Mutating a minibinder against a FeoA domain protein

Target, a FeoA domain protein from Planctomycetota: MDHPLLDSPVQTAPVVDRLSTAQVGNFVCVGVDADGQSQTRMKSLGICEGRTLELISAGDPMIVRVSGSRVGLSRALASYVSVSHPSPQLARKAK

Starting 90-residue minibinder: HRLKKSEKIKRIVLRMYENIKKDLKDPKDIEFFSRFVSKVLQVIESDDDDDDDDDDDDEGNFIFAFNDDGDILDADNDDLKKYVKKLLKQ

A model of the two together, with the target as the first chain:
Amino acid sequence: MDHPLLDSPVQTAPVVDRLSTAQVGNFVCVGVDADGQSQTRMKSLGICEGRTLELISAGDPMIVRVSGSRVGLSRALASYVSVSHPSPQLARKAK
Amino acid sequence: HRLKKSEKIKRIVLRMYENIKKDLKDPKDIEFFSRFVSKVLQVIESDDDDDDDDDDDDEGNFIFAFNDDGDILDADNDDLKKYVKKLLKQ
Repeated sequence: MDHPLLDSPVQTAPVVDRLSTAQVGNFVCVGVDADGQSQTRMKSLGICEGRTLELISAGDPMIVRVSGSRVGLSRALASYVSVSHPSPQLARKAK
Repeated sequence: HRLKKSEKIKRIVLRMYENIKKDLKDPKDIEFFSRFVSKVLQVIESDDDDDDDDDDDDEGNFIFAFNDDGDILDADNDDLKKYVKKLLKQ
């Protein structure tokens, strides 16, 4: 039984979640699955797979920073953006 | 007295501005949000408030963006109005 897992994997495990439910912090976009126009607009602003997003405000609108630009998103639109935690590669622990 | 729909929207937007502004530290973030609020108020002021055609399936999708130079990269007045109307229903 691995007791350290309680203090490590729960906190550091990569999780794919929706941007609309995220907390302030940095995330990596895993994908955008919105309708065609919304998806194109977000990708044009740099919100696309593999891009790091900095969530500045988790309010409504949500405010993110990407590639030096600031983007405000309704929470509805943010629900189409999938993100993962930019796992600190297991929080300095050797996993 | 009864408030016009546009006045209710203005109150909600200004409250949102004050709440979010105090969490922002970077002047660029504050400027971004101030531009957003100003745009919302302009759209509400220039539009009549009796147009309540709400497609209940409208999710209130909205995006507003500008770059570090302050150029608006994306803003749509219709999306903004729909988004603000959804805020009123919360």

The site centred on the target strand R70–L73, flanked by loop residues D60, P61 and S74 and helix residues R41, L45, L77 and Y80. Binder residues 62–66 paired with that strand through backbone hydrogen bonds, while binder F32, F33 and F36 covered a patch around target P61 and I63.

Nothing was measured: the structures were predicted, and every binding outcome was inferred from them. Each trial mutated the reference, meaning the best design so far, and mutated positions always belong to the binder.

Trial 1. F62→L with I63→A improved predicted binding and became the reference. L62 kept the backbone hydrogen bonds to target S74 without the ring's packing. A63 gave up a hydrophobic contact with target M42, L45, V71, L73 and L77, but its backbone bonded to target R41, and binder F64 reached target P61. Smaller side chains may have let the strand settle better.

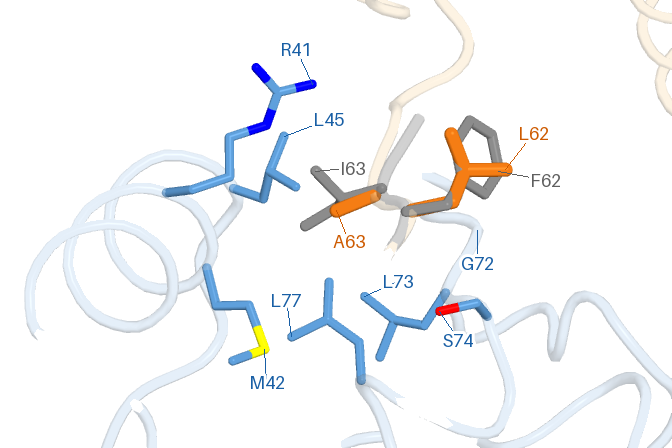
I63→A and F62→L near target R41, L45, S74 and L77, with old side chains gray, new ones orange and target residues blue. Dashes in these pictures mark polar contacts in a single prediction; the text counts only contacts that most of the models share.

Trial 2. L62→F with D74→Q scored below the reference. The restored ring packed on target S74 again, but binder Y83 lost its own packing there and a hydrogen bond to target D60, suggesting competition for space. Q74 traded a backbone bond to target R41 for contact with target L45.

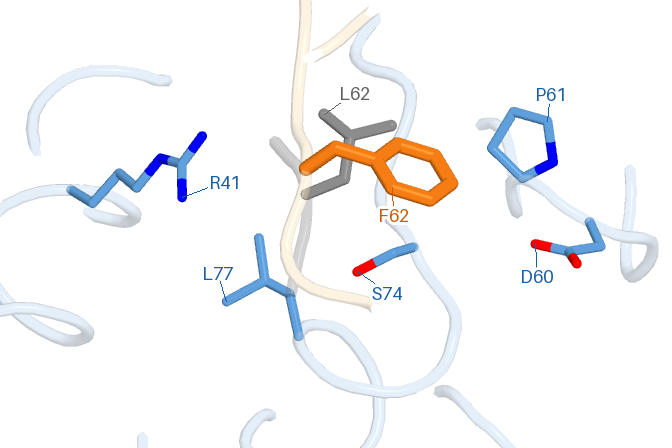
L62→F beside target D60, P61 and S74.

Trial 3. L24→I and F64→P reduced predicted binding. Loop residue I24 gained contact with target I56 and S57, but P64 lost the packing on target P61 and G72 and the backbone bond to G72, and the binder shifted. Proline has no amide hydrogen, which probably disrupted strand pairing.

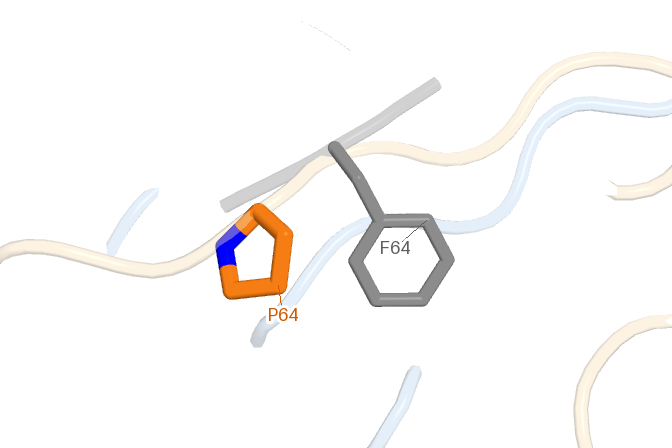
F64→P, with the old binder laid onto the new pose.

Trial 4. Predicted binding fell with F64→V and F66→Y. Both strand positions kept their backbone bonds, but V64 no longer packed against target P61 and G72, nor Y66 against target R70. Strand pairing alone apparently could not replace the side-chain contacts.

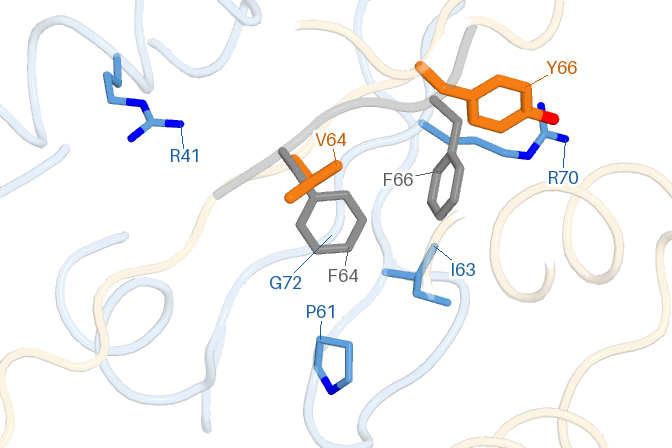
F64→V and F66→Y near target P61, R70 and G72.

Trial 5. D29→E with E59→I left predicted binding unchanged, so the reference stayed. In the second helix, E29 preserved the salt bridges to target R65 and R70 and added packing on target I56 and R70. Loop residue I59 lost the hydrogen bond to target Y80. Either both changes were tolerated or they cancelled.

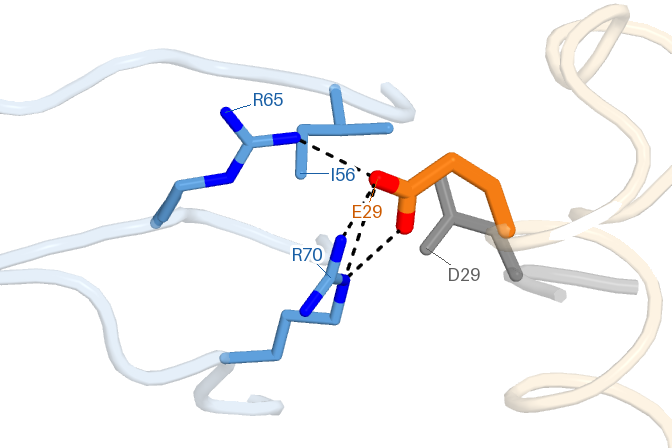
D29→E beside target I56, R65 and R70.

Trial 6. D29→Q with L87→A scored far below the reference. Neutral Q29 touched target I56 but lost both salt bridges. Since glutamate had been tolerated, charge seemed to matter more than length here. L87 had only grazed target D60, though shortening it could also have loosened the binder's last helix.

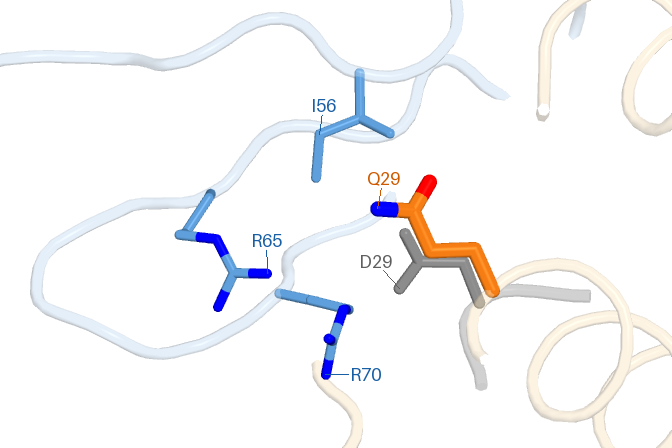
D29→Q among target I56, R65 and R70.

Trial 7. F36→N and E59→D reduced predicted binding. Polar N36 left target P61, and the shorter D59 no longer bonded to target Y80. That bond had gone in trial 5 without a net cost, so losing the aromatic ring against the proline was the likelier cause.

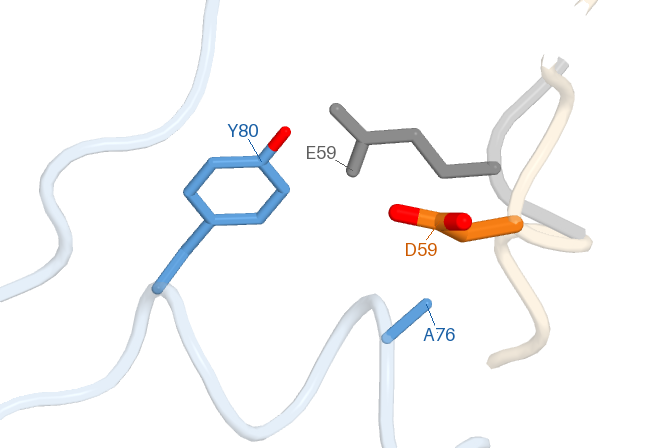
E59→D near target A76 and Y80.

Trial 8. G60→N with F66→A scored level with the reference and was not kept. N60 retained the bond to target S74, a backbone contact that did not require glycine. A66 lost both packing and strand pairing with target R70, but binder D26 and D29 gained contacts with that arginine, perhaps compensating.

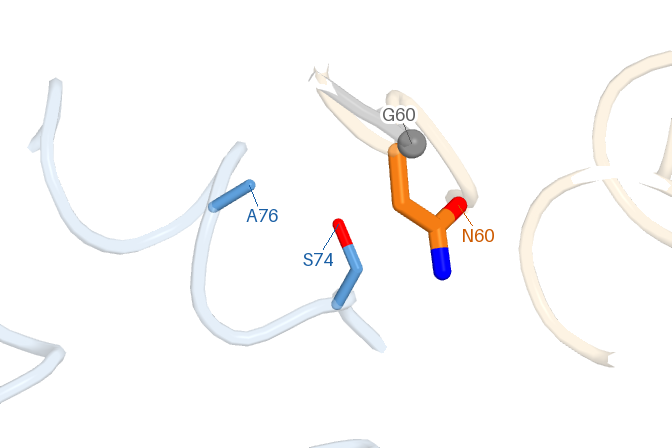
G60→N beside target S74 and A76.

Trial 9. With E59→G and F66→V, predicted binding was again unchanged. G59 lost the bond to target Y80, and V66 left target R70, which binder D26 and D29 once more took up. The ring at 66 looked dispensable, pointing to F64→V as the likelier problem in trial 4.

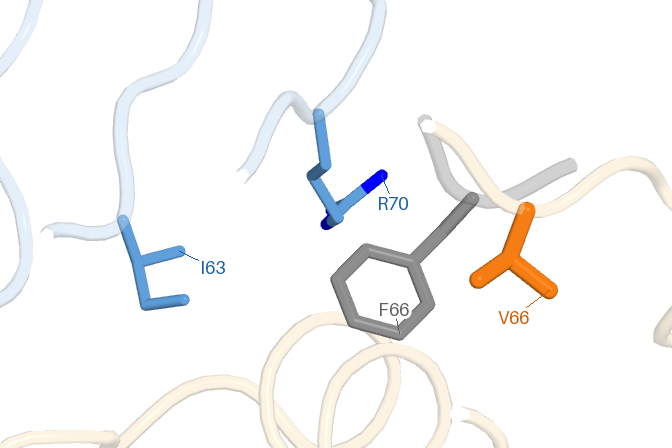
F66→V near target I63 and R70.

Trial 10. D47→I with D74→G scored above the reference and replaced it. Loop position 47 had no lasting target contact in either form, and G74 kept the backbone bond to target R41. Binder D26 gained a salt bridge to target R70 and binder F32 packed on target I63, while binder F66 lost its strand bond. Removing two charges from a very acidic binder may have helped, but the local contacts did not explain the gain.

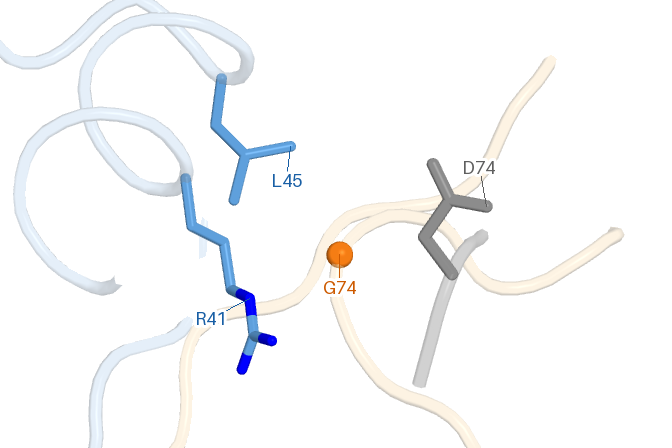
D74→G near target R41 and L45.

Trial 11. K28→E and L62→Q reduced predicted binding. E28 formed a salt bridge with target R70, but binder D26 lost its own, so the bridge merely moved. Q62 lost the backbone-to-backbone bond with target S74, and neighbouring binder N61 left target L77, suggesting a less well seated loop.

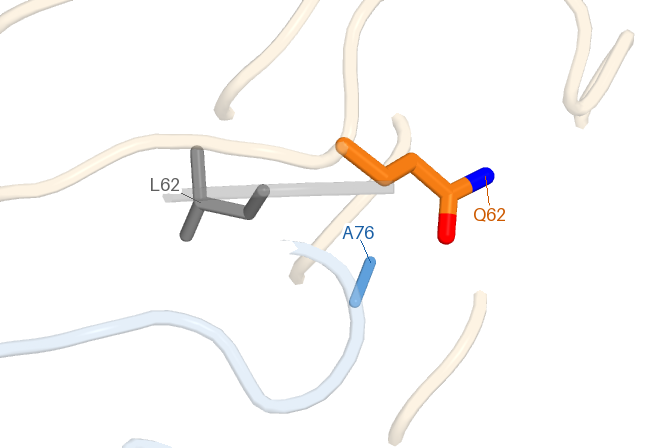
L62→Q near target A76, with the old binder laid onto the new pose.

Trial 12. Predicted binding improved with S34→T and N61→L, giving a new reference. Helix position 34 made no steady target contact before or after. N61 had packed on target L77, and L61 covered target A76 as well. Matching this nonpolar helix surface with leucine plausibly drove the gain, although binder D29 lost its bridge to target R65.

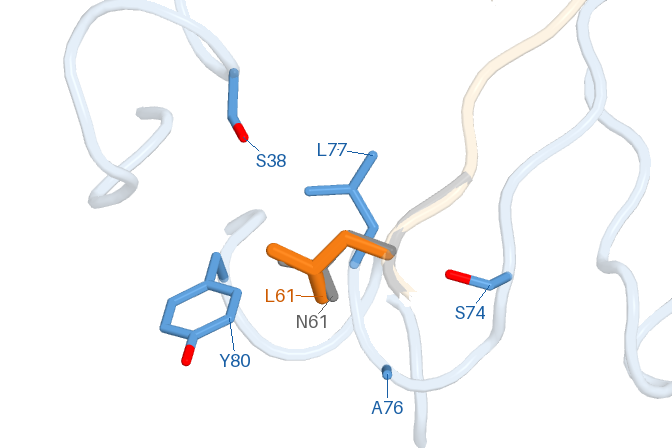
N61→L beside target A76, L77 and Y80.

Trial 13. K4→S with D79→E left predicted binding unchanged and was set aside. Position 4 stayed clear of the target. The longer E79, in the last helix, turned a glancing contact with target R41 into a salt bridge, but an ion pair at the interface edge may add little over hydration.

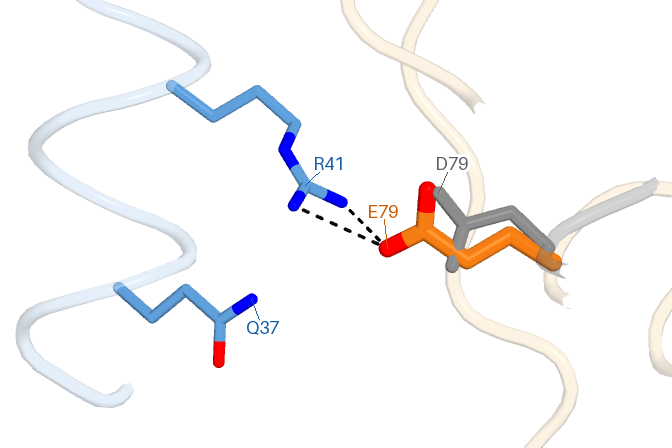
D79→E near target Q37 and R41.

Trial 14. V13→A with E59→A sharply reduced predicted binding. A59 lost its hydrogen bond and packing with target Y80, yet isoleucine and glycine had been tolerated there in an earlier reference. V13 had no steady target contact, so shrinking it may have weakened the first helix's packing within the binder. The contacts could not settle this.

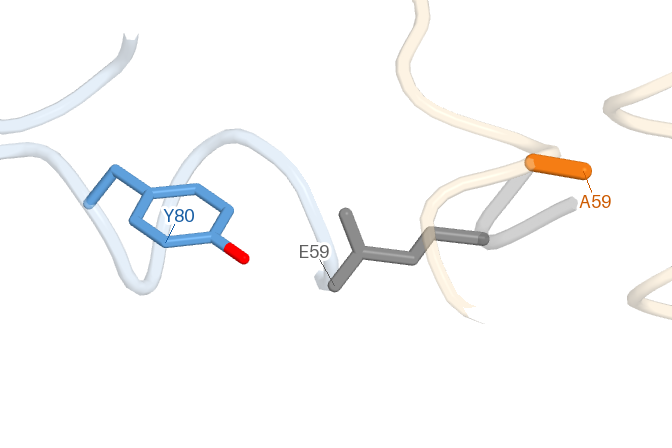
E59→A beside target Y80.

Trial 15. K28→W with F64→S scored far below the reference, and no reliable complex was predicted. K28 had only brushed target R70, whereas F64 had packed on target P61 and G72. Losing that ring fitted the declines with proline and valine, though the bulky tryptophan may have contributed.

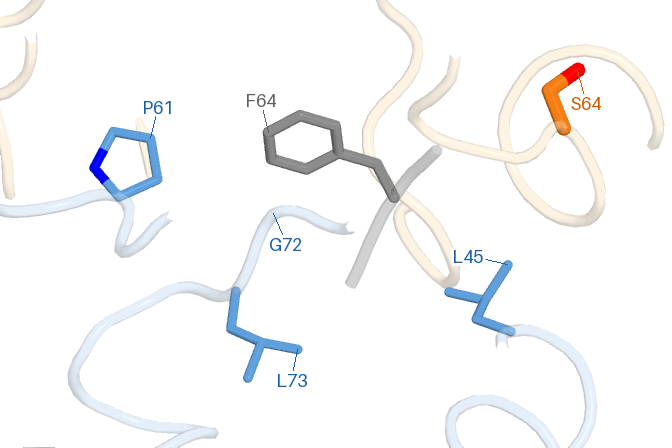
F64→S near target P61, G72 and L73, with the variant laid onto the earlier pose.

Trial 16. Predicted binding dropped steeply with F32→R and G74→N. F32 had lain across target I63, R70, V71 and G72. R32 instead put a positive charge beside R70, and binder F33 and F36 came off target P61. Position 74 was peripheral before and after, so repulsion and lost hydrophobic packing probably dominated.

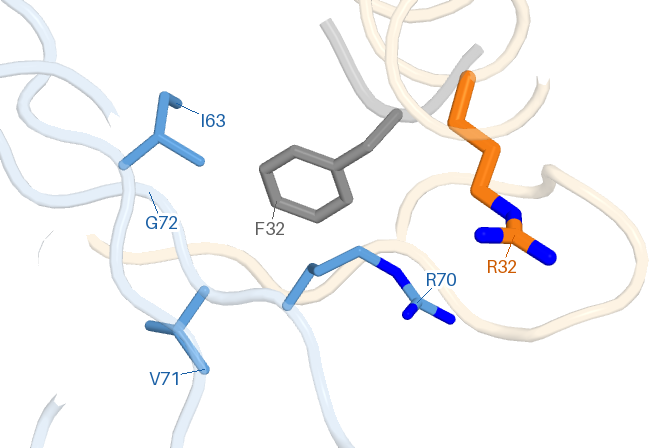
F32→R beside target I63, R70, V71 and G72.

Trial 17. D26→N with L62→R greatly reduced predicted binding. Neutral N26 lost the salt bridge to target R70. R62, like glutamine before it, lost the backbone-to-backbone bond with target S74. The binder shifted, and its G60 also let go of S74, suggesting that long polar side chains at 62 unsettled the loop.

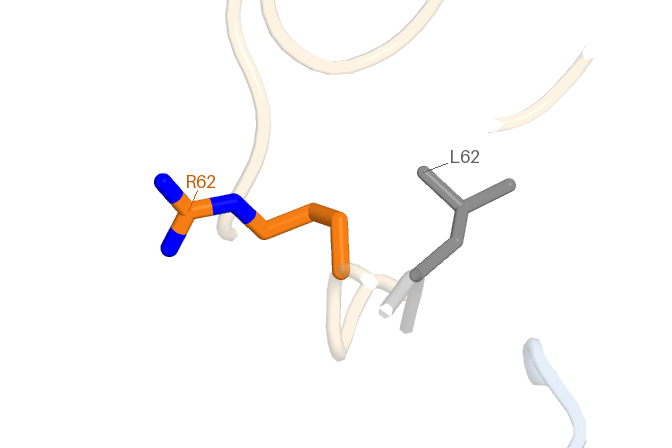
L62→R, with the old binder laid onto the new pose.

Trial 18. A63→S with Y83→H scored far below the reference. A63 had packed on target R41, while S63 only skimmed the largely nonpolar surface around target M42, L45 and L73, a poor setting for a hydroxyl. The shorter H83 still packed on target D60 and S74 but lost tyrosine's hydrogen bonds to the D60 side chain and backbone. Either loss could have mattered.

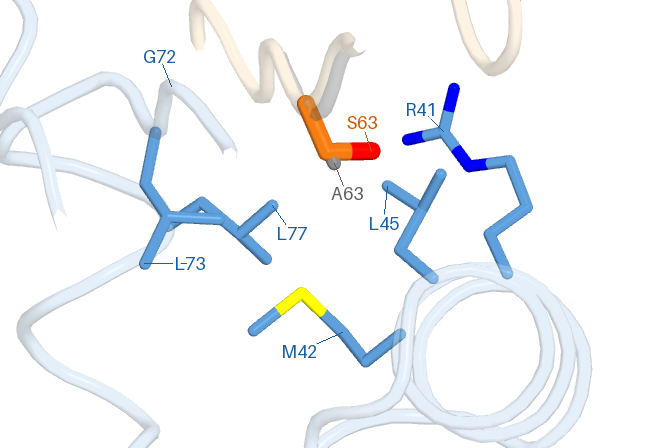
A63→S near target R41, M42, L45 and L73.

Trial 19. I20→L and L73→N reduced predicted binding. Position 20, in the first helix, only grazed the target's D60–P61 loop in both forms, as strand position 73 did target L45. The contacts offered no explanation, though poorer packing within the binder was possible.

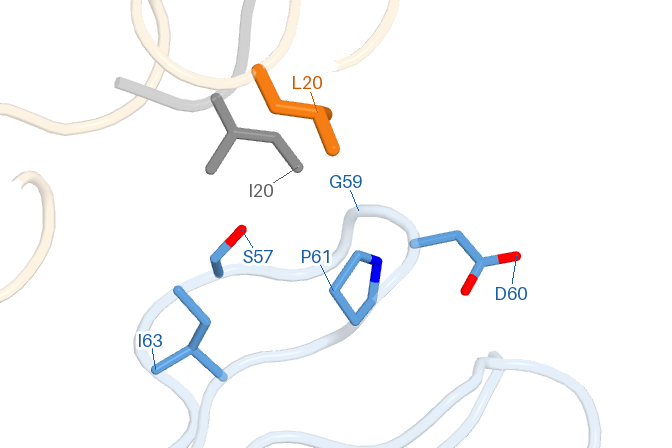
I20→L near target G59, D60 and P61.

The best design came from trial 12 and carried S34→T, D47→I, N61→L, F62→L, I63→A and D74→G. Its predicted binding was far above that of the start, with a confidently modelled interface.

Final sequence: HRLKKSEKIKRIVLRMYENIKKDLKDPKDIEFFTRFVSKVLQVIESIDDDDDDDDDDDEGLLAFAFNDDGDILGADNDDLKKYVKKLLKQ

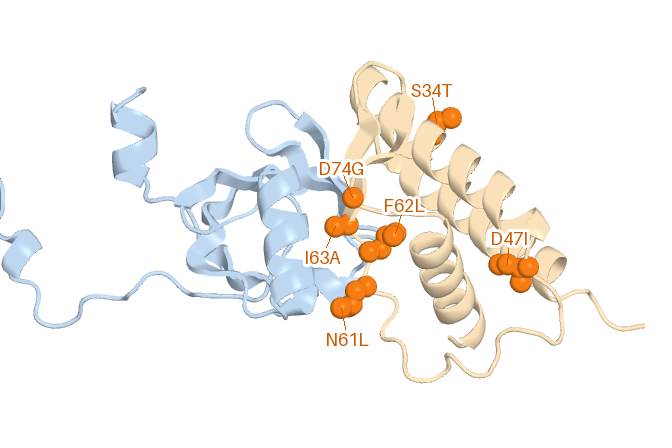
The final complex, with the target pale blue, the binder pale orange and side chains that differ from the start as orange spheres.

Mutations came in pairs, so individual roles remained inferences. The predictions favored a binder whose backbone bonded to target G72 and S74, with leucine at binder position 61 against target A76 and L77, leucine at 62, a small nonpolar residue at 63 and phenylalanine at 64. They also favored binder phenylalanines at 32, 33 and 36 over the patch around target P61 and I63, acids at binder 26 and 29 facing target R70, and binder Y83 bonding to target D60. Binder positions 59 and 66 looked more permissive, and new salt bridges at the edge brought no net gain. The changes to avoid, by these predictions, were positive charge beside target R70, neutralizing the acids that paired with it, polar residues at binder 36, 62 or 63, and loss of the ring at binder 64.